Nanobody variants against a bacterial anti-anti-sigma factor

A leucine on a helix of this bacterial anti-anti-sigma factor lies at the heart of the site, where the nanobody's CDR2 and CDR3 loops meet. Beside that helix runs the target's N-terminal strand, whose backbone pairs with CDR3.

Target sequence: MAIPMFSIEKAGDIAIIIPSPTAEKMAEELMLTATDLVLDPLDKMKPSGLIFDLSEVDYVGSLFLGFLLRCHKRVKKHGCEVVIAGASPNARELLHLTGLDTLWPIYNDRKEAIAALNSD

Starting nanobody sequence: EVQLVESGGGVVQPGGSLRLSCAASGFPFSRLALYWYRQAAGIERELIASINRGGNTKYVDSVKGRFTISRDNSENTMYLQMNSLRAEDTGLYYCAAMAWTPSLELDLYWGQGTLVTVSS

In silico complex, binder last:
């Protein structure tokens, strides 16, 4: 029996990380493990763009923000552009209150984010 | 797909010891992050111990000093050594593992559980 946590999709040189609803309620130890495990494929792919697709989650806590920041830090080593797609009103508010909406442009969905990243 | 099989449960007197095993297959064992959960009757499963890919361990307070999680990568097996057992340790003990699927989904997998009964 398996419980989904995250998935990764590709659009050319763009990586798309998609947290499942289960990730919102993940215990700290599971979230720290998931973060380490997500970094492995990102190191291998060396994407030119990274989209965090938040369309399946409504709220993001401090542990989840830490996950996003670790991914961001890792891919920025290779000049990767990092953006958010599909953030709910609650997620947008949290990103605004934390100032992270100045770090990561936020698009309505992944289609818009992909278009923006491809326009360079 | 990751397969997990717990063993080693049984009946033991208070103050006794028991060693649980979790045999894993279907994924490179050294790449698994591994966990022990327990579930008493009428209660949600609780994470009690974890061991990451590098061998670092963590425990909840109720088992610290009494339980030891370990892994043997050459035998594809994780262990839980349980000492100084108490009646409240009675329950089903599950191993769990976090791993990537070939389609880039990060999932949490569960075993079927092994029963531990601590009684006079």

All structures and binding effects described here are computed predictions, and none is a laboratory measurement. Residues are numbered sequentially along each chain, without an antibody numbering scheme. Each design is made from the best one so far, called the template, and compared with it.

1. Q: Does the Ser50Pro, Trp100Asp design retain, exceed or fall short of the starting template's binding? A: It is predicted to fall far short, and the template stays. Ser50 in CDR2 hydrogen bonds to target Glu29, while Trp100 in CDR3 covers target Ile8, Leu37, Val38 and Pro41. The mutant cannot be placed reliably on the target. Proline may distort the backbone, and aspartate brings a charge to a nonpolar patch, but their effects cannot be separated.

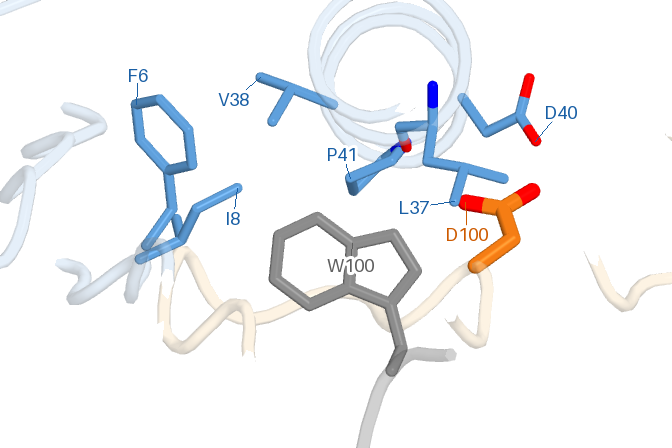
Trp100Asp laid onto the template's pose near target Ile8, Leu37, Val38 and Pro41, with the old side chain gray, the new one orange and target residues blue. Dashes in these pictures mark polar contacts in a single prediction; the text counts only contacts that most of the models share.

2. Q: Is Leu106Tyr expected to enhance or reduce affinity? A: It is expected to reduce it greatly, so leucine stays. Leu106 in CDR3 forms backbone hydrogen bonds with target Met5 and Phe6, and its side chain nestles among Phe6, Ala34 and Leu37, bridging strand and helix. With tyrosine, no dependable binding arrangement emerges. Its added length and polar hydroxyl may be hard to bury here.

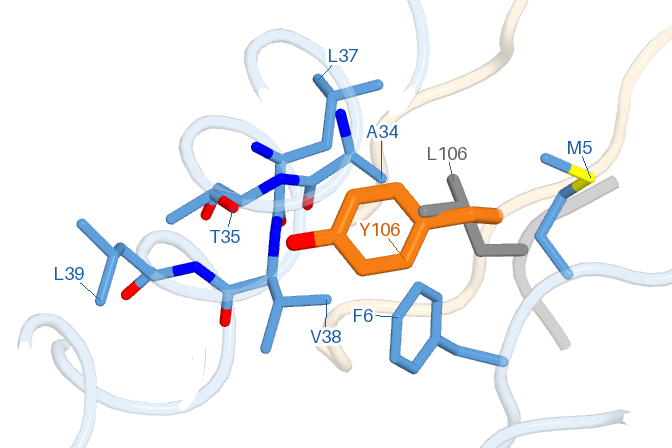
Leu106Tyr laid onto the template's pose near target Met5, Phe6, Ala34 and Leu37.

3. Q: How does the Lys58Tyr, Asp107Leu design compare with the template in affinity? A: It is predicted to outperform it, and becomes the new template. In CDR2, Tyr58 still rests against target Glu29 but gives up lysine's salt bridge, and binder Ser50 loses its hold on that glutamate. In CDR3, Leu107 keeps the contact with target Ala2 and also reaches Pro4. Leucine plausibly suits these nonpolar neighbours better than aspartate does, although neither mutation can be credited alone.

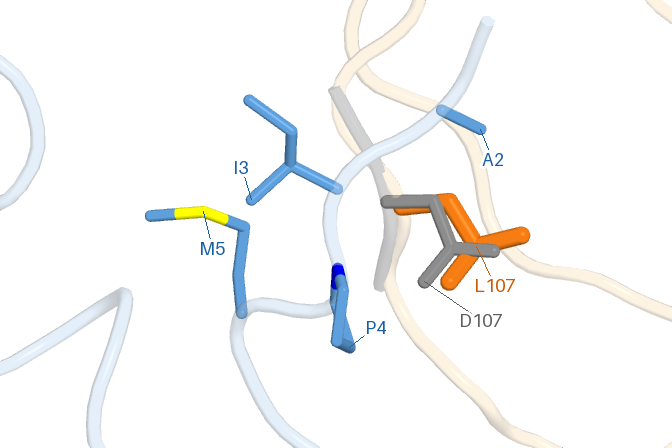
Asp107Leu beside target Ala2, Ile3, Pro4 and Met5.

4. Q: Could Arg53Tyr with Leu104Ile weaken the interaction? A: Yes, the predicted weakening is large, and neither is kept. Tyr53 in CDR2 still touches target Leu37 but cannot form arginine's salt bridge to Asp40. Ile104 in CDR3 preserves leucine's backbone bond and packing with target Ile8, while binder Trp100 loses contact with target Pro41. The missing charge pair, isoleucine's branching close to the backbone, or both could be responsible.

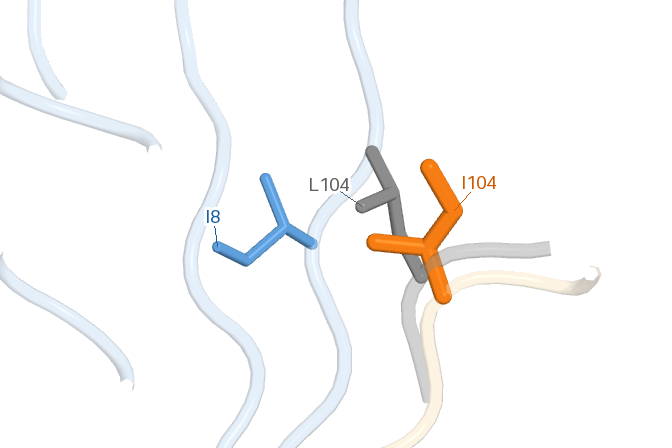
Leu104Ile beside target Ile8.

5. Q: If Leu108Tyr were the only difference from the template, would binding remain the same? A: No, it is predicted to decrease sharply, so leucine stays. Leu108 in CDR3 pairs its backbone with target Ile3 and leans on Met5. Tyrosine keeps both interactions and adds packing against Ile3 and Leu30. These contacts do not explain the loss, and they show that touching more of the target need not mean fitting it better.

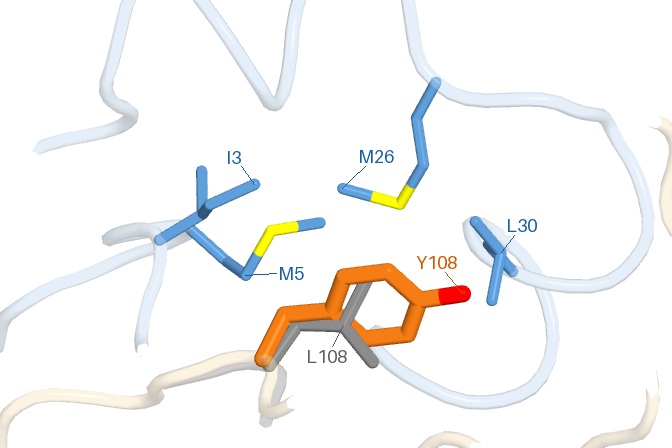
Leu108Tyr among target Ile3, Met5, Met26 and Leu30.

6. Q: Does the Leu104Arg, Leu108His design retain, exceed or fall short of the template's binding? A: It retains about the same modelled binding, and the template is unchanged. Both positions keep their backbone bonds to the target strand. Arg104 still lies along target Ile8 and now meets the similarly charged Lys10, while His108 touches target Met5 and Met26. Elsewhere, binder Tyr37 gains a hydrogen bond to target Glu29, and binder Arg53 loses its salt bridge. Gains may offset losses, or that bridge may be dispensable.

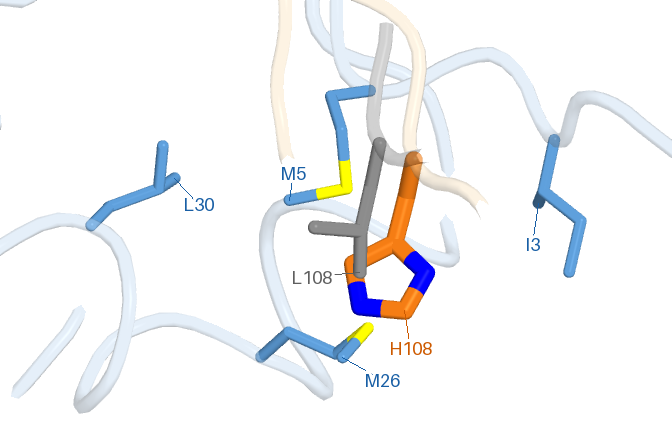
Leu108His among target Ile3, Met5, Met26 and Leu30.

7. Q: Is Leu106Lys expected to raise or lower affinity? A: It is expected to lower it severely, and is dropped. The template's Leu106 sits against target Met5, Phe6 and Leu37, whereas the lysine design yields no trustworthy complex. Burying an amino group among these side chains would strip away its water without supplying an opposite charge, a likely reason for the loss.

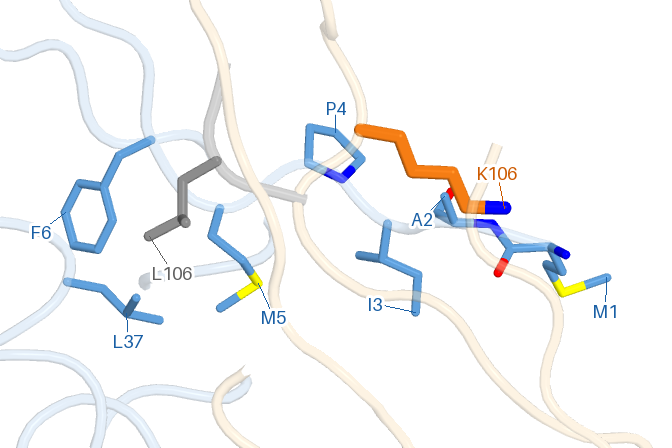
Leu106Lys laid onto the template's pose near target Met5, Phe6 and Leu37.

8. Q: How does a design carrying Ser50Asn and Trp100Tyr measure up to the template? A: Its computed affinity falls far short, so neither is carried forward. Ser50 has no steady contact in this template, and Asn50 only grazes target Glu29, which binder Leu47 stops touching. Tyr100 covers the same nonpolar residues as tryptophan but lacks its hydrogen bond to the backbone of target Leu37. A poorly seated tyrosine ring or a disturbance around Asn50 might account for the drop.

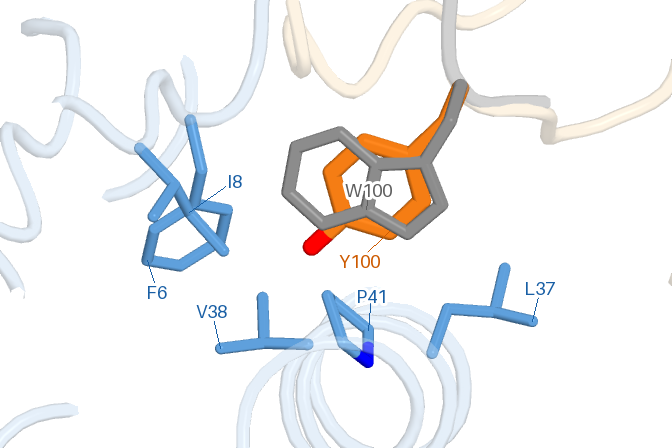
Trp100Tyr near target Ile8, Leu37, Val38 and Pro41.

9. Q: Could Leu106Phe weaken the interaction? A: That is unlikely, as predicted binding stays similar, and the template keeps leucine. Phenylalanine preserves the backbone bonds and the packing against target Phe6 and Leu37, trading side-chain contact with Met5 for Ile8 and Val38. An aromatic ring can therefore fit, which suggests that the trouble with tyrosine in design 2 lies in its hydroxyl.

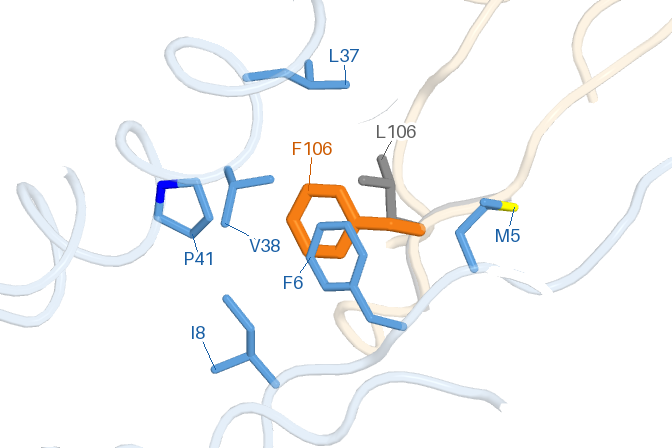
Leu106Phe among target Phe6, Ile8, Leu37 and Val38.

10. Q: If Leu104Val were the only change, would binding remain the same? A: No, it is predicted to decrease, and the mutation is dropped. Valine holds the backbone hydrogen bond with target Ile8 but no longer packs against that residue. Being a carbon shorter than leucine and branched nearer the backbone, it probably lacks the reach.

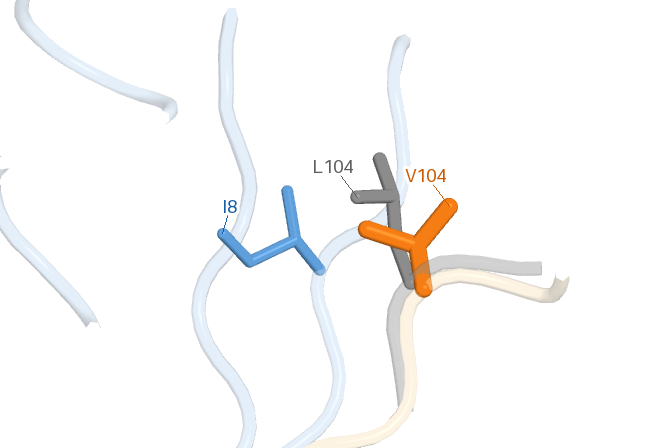
Leu104Val beside target Ile8.

11. Q: Does Leu104Tyr retain, exceed or fall short of the template's binding? A: It is predicted to retain it, without displacing the template. Tyrosine keeps both the backbone bond and the packing with target Ile8, and extends to Pro41 and Met45. The position appears to have room for a larger side chain, though the extra reach brings no clear benefit.

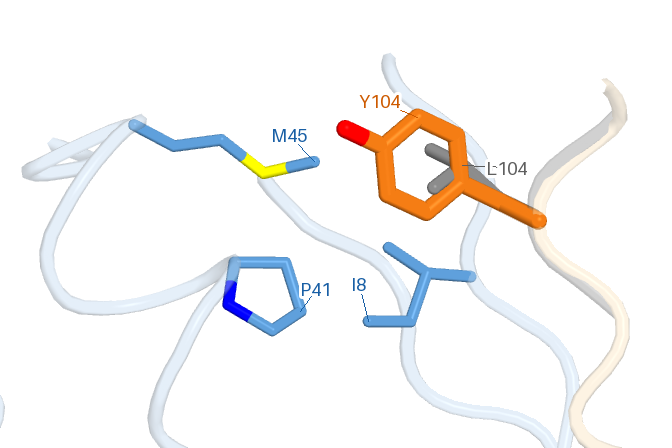
Leu104Tyr near target Ile8, Pro41 and Met45.

12. Q: Is Ala33Leu with Glu105Arg expected to enhance or reduce affinity? A: It is expected to do neither, so the template stands. Ala33 in CDR1 only brushes target Leu37, whereas leucine settles against Thr33 and Leu37. Position 105 in CDR3 skims target Phe6 and Ser7 with either charge, and arginine also grazes Pro4. Both positions seem peripheral, unless opposing effects cancel.

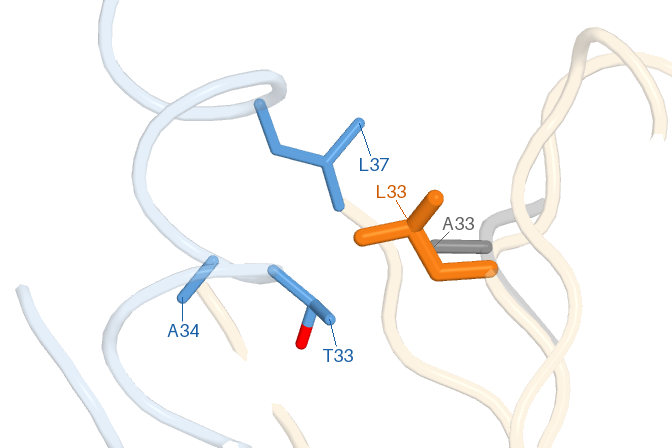
Ala33Leu beside target Thr33, Ala34 and Leu37.

13. Q: How does Trp100Met compare with the template in affinity? A: It is predicted to outperform it, and joins Tyr58 and Leu107 in a new template. Methionine keeps only target Val38 among tryptophan's partners and gives up the hydrogen bond to Leu37, while binder Leu104 now reaches target Pro41. The contacts alone do not explain the gain. Perhaps a flexible nonpolar side chain lets the loop settle more comfortably than a rigid ring does.

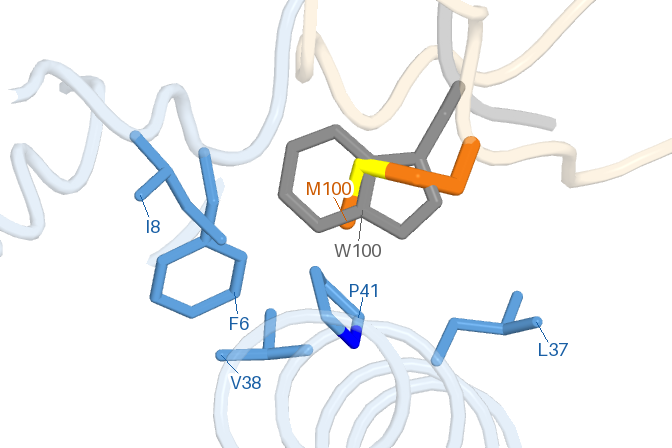
Trp100Met near target Ile8, Leu37, Val38 and Pro41.

14. Q: Could Tyr35Arg with Tyr58Phe weaken the interaction? A: Yes, modelled binding is far weaker, and both are dropped. Tyr35 in CDR1 rests on target Leu30 and hydrogen bonds to Thr33. Arginine bonds to Thr33 and the backbone of Glu29 but leaves Leu30, as do binder Tyr37, Leu47 and Met98. Position 58, now without its hydroxyl, moves from target Glu29 to Leu32. The breakup of the cluster around Leu30 is a plausible cause, though this pair cannot show which mutation is responsible.

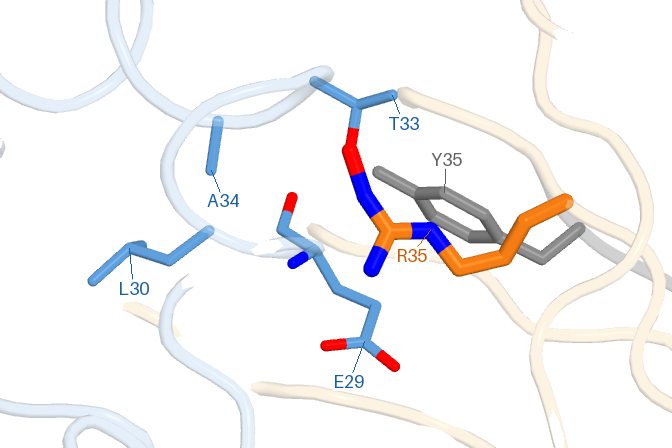
Tyr35Arg near target Glu29, Leu30, Thr33 and Ala34.

15. Q: With Leu106Asp as the only difference, would binding remain the same? A: No, it is predicted to fall steeply, so leucine stays. Leu106 lies among target Met5, Phe6, Ala34 and Leu37, and the aspartate design finds no convincing bound position. A short, charged side chain probably fills this hydrophobic space poorly and is costly to remove from water.

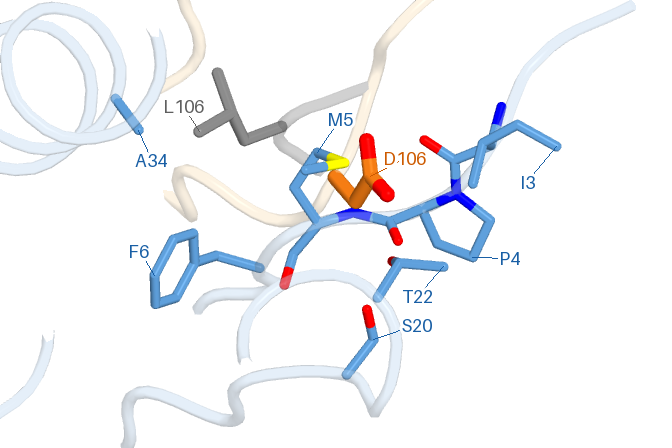
Leu106Asp laid onto the template's pose near target Met5, Phe6 and Ala34.

16. Q: Does Tyr35Arg alone retain, exceed or fall short of the template's binding? A: It is predicted to fall far short, and the template stands. Arginine exchanges tyrosine's contacts with target Leu30 and Thr33 for packing against Glu29 and a bond to its backbone. Binder Tyr37 and Leu47 again leave Leu30, and a new salt bridge from binder Arg53 to target Asp36 does not compensate. This mutation is thus enough for a large loss without Tyr58Phe, probably because the ring helps organize the packing around Leu30.

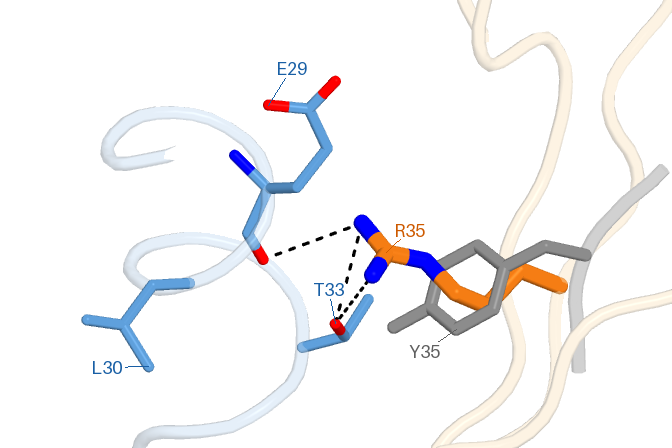
Tyr35Arg near target Glu29, Leu30 and Thr33.

The best overall is design 13, which carries Lys58Tyr, Trp100Met and Asp107Leu and is predicted to bind far better than the start, with a confidently modelled interface.

Final nanobody sequence: EVQLVESGGGVVQPGGSLRLSCAASGFPFSRLALYWYRQAAGIERELIASINRGGNTYYVDSVKGRFTISRDNSENTMYLQMNSLRAEDTGLYYCAAMAMTPSLELLLYWGQGTLVTVSS

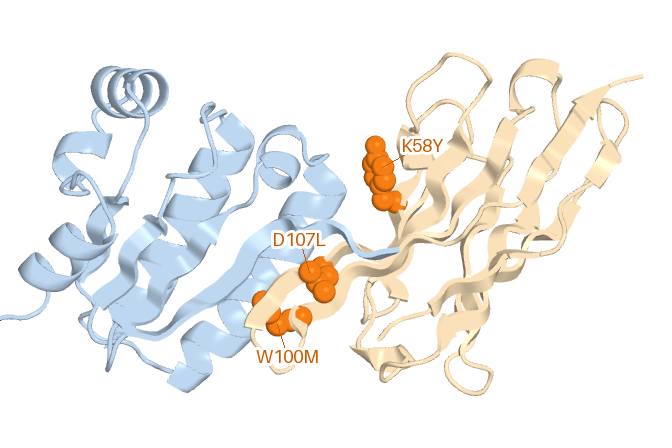
The whole final complex, with the target pale blue, the binder pale orange and the side chains changed by Lys58Tyr, Trp100Met and Asp107Leu as orange spheres.

What does this target want from a binder? The predictions favor a CDR3 that pairs with the target's N-terminal strand through the backbones of binder positions 104, 106, 108 and 110. Position 106 needs a hydrophobic side chain, leucine or phenylalanine, between strand and helix. Position 104 should reach target Ile8, as leucine and tyrosine do. Leucine suits 108, where histidine is also tolerated alongside Arg104. Methionine is preferred to tryptophan at 100, and Leu107 and Tyr58 are favored as a pair.

Along the helix, the predictions favor keeping binder Tyr35 against target Leu30 and Thr33, supported by binder Tyr37, Leu47 and Met98. Arg53 is the safer choice opposite target Asp40, though its role is never isolated. They disfavor either charge or tyrosine at 106, valine at 104, tyrosine at 108 and arginine at 35, as well as the paired mutations at 50 and 100 and Arg53Tyr with Leu104Ile.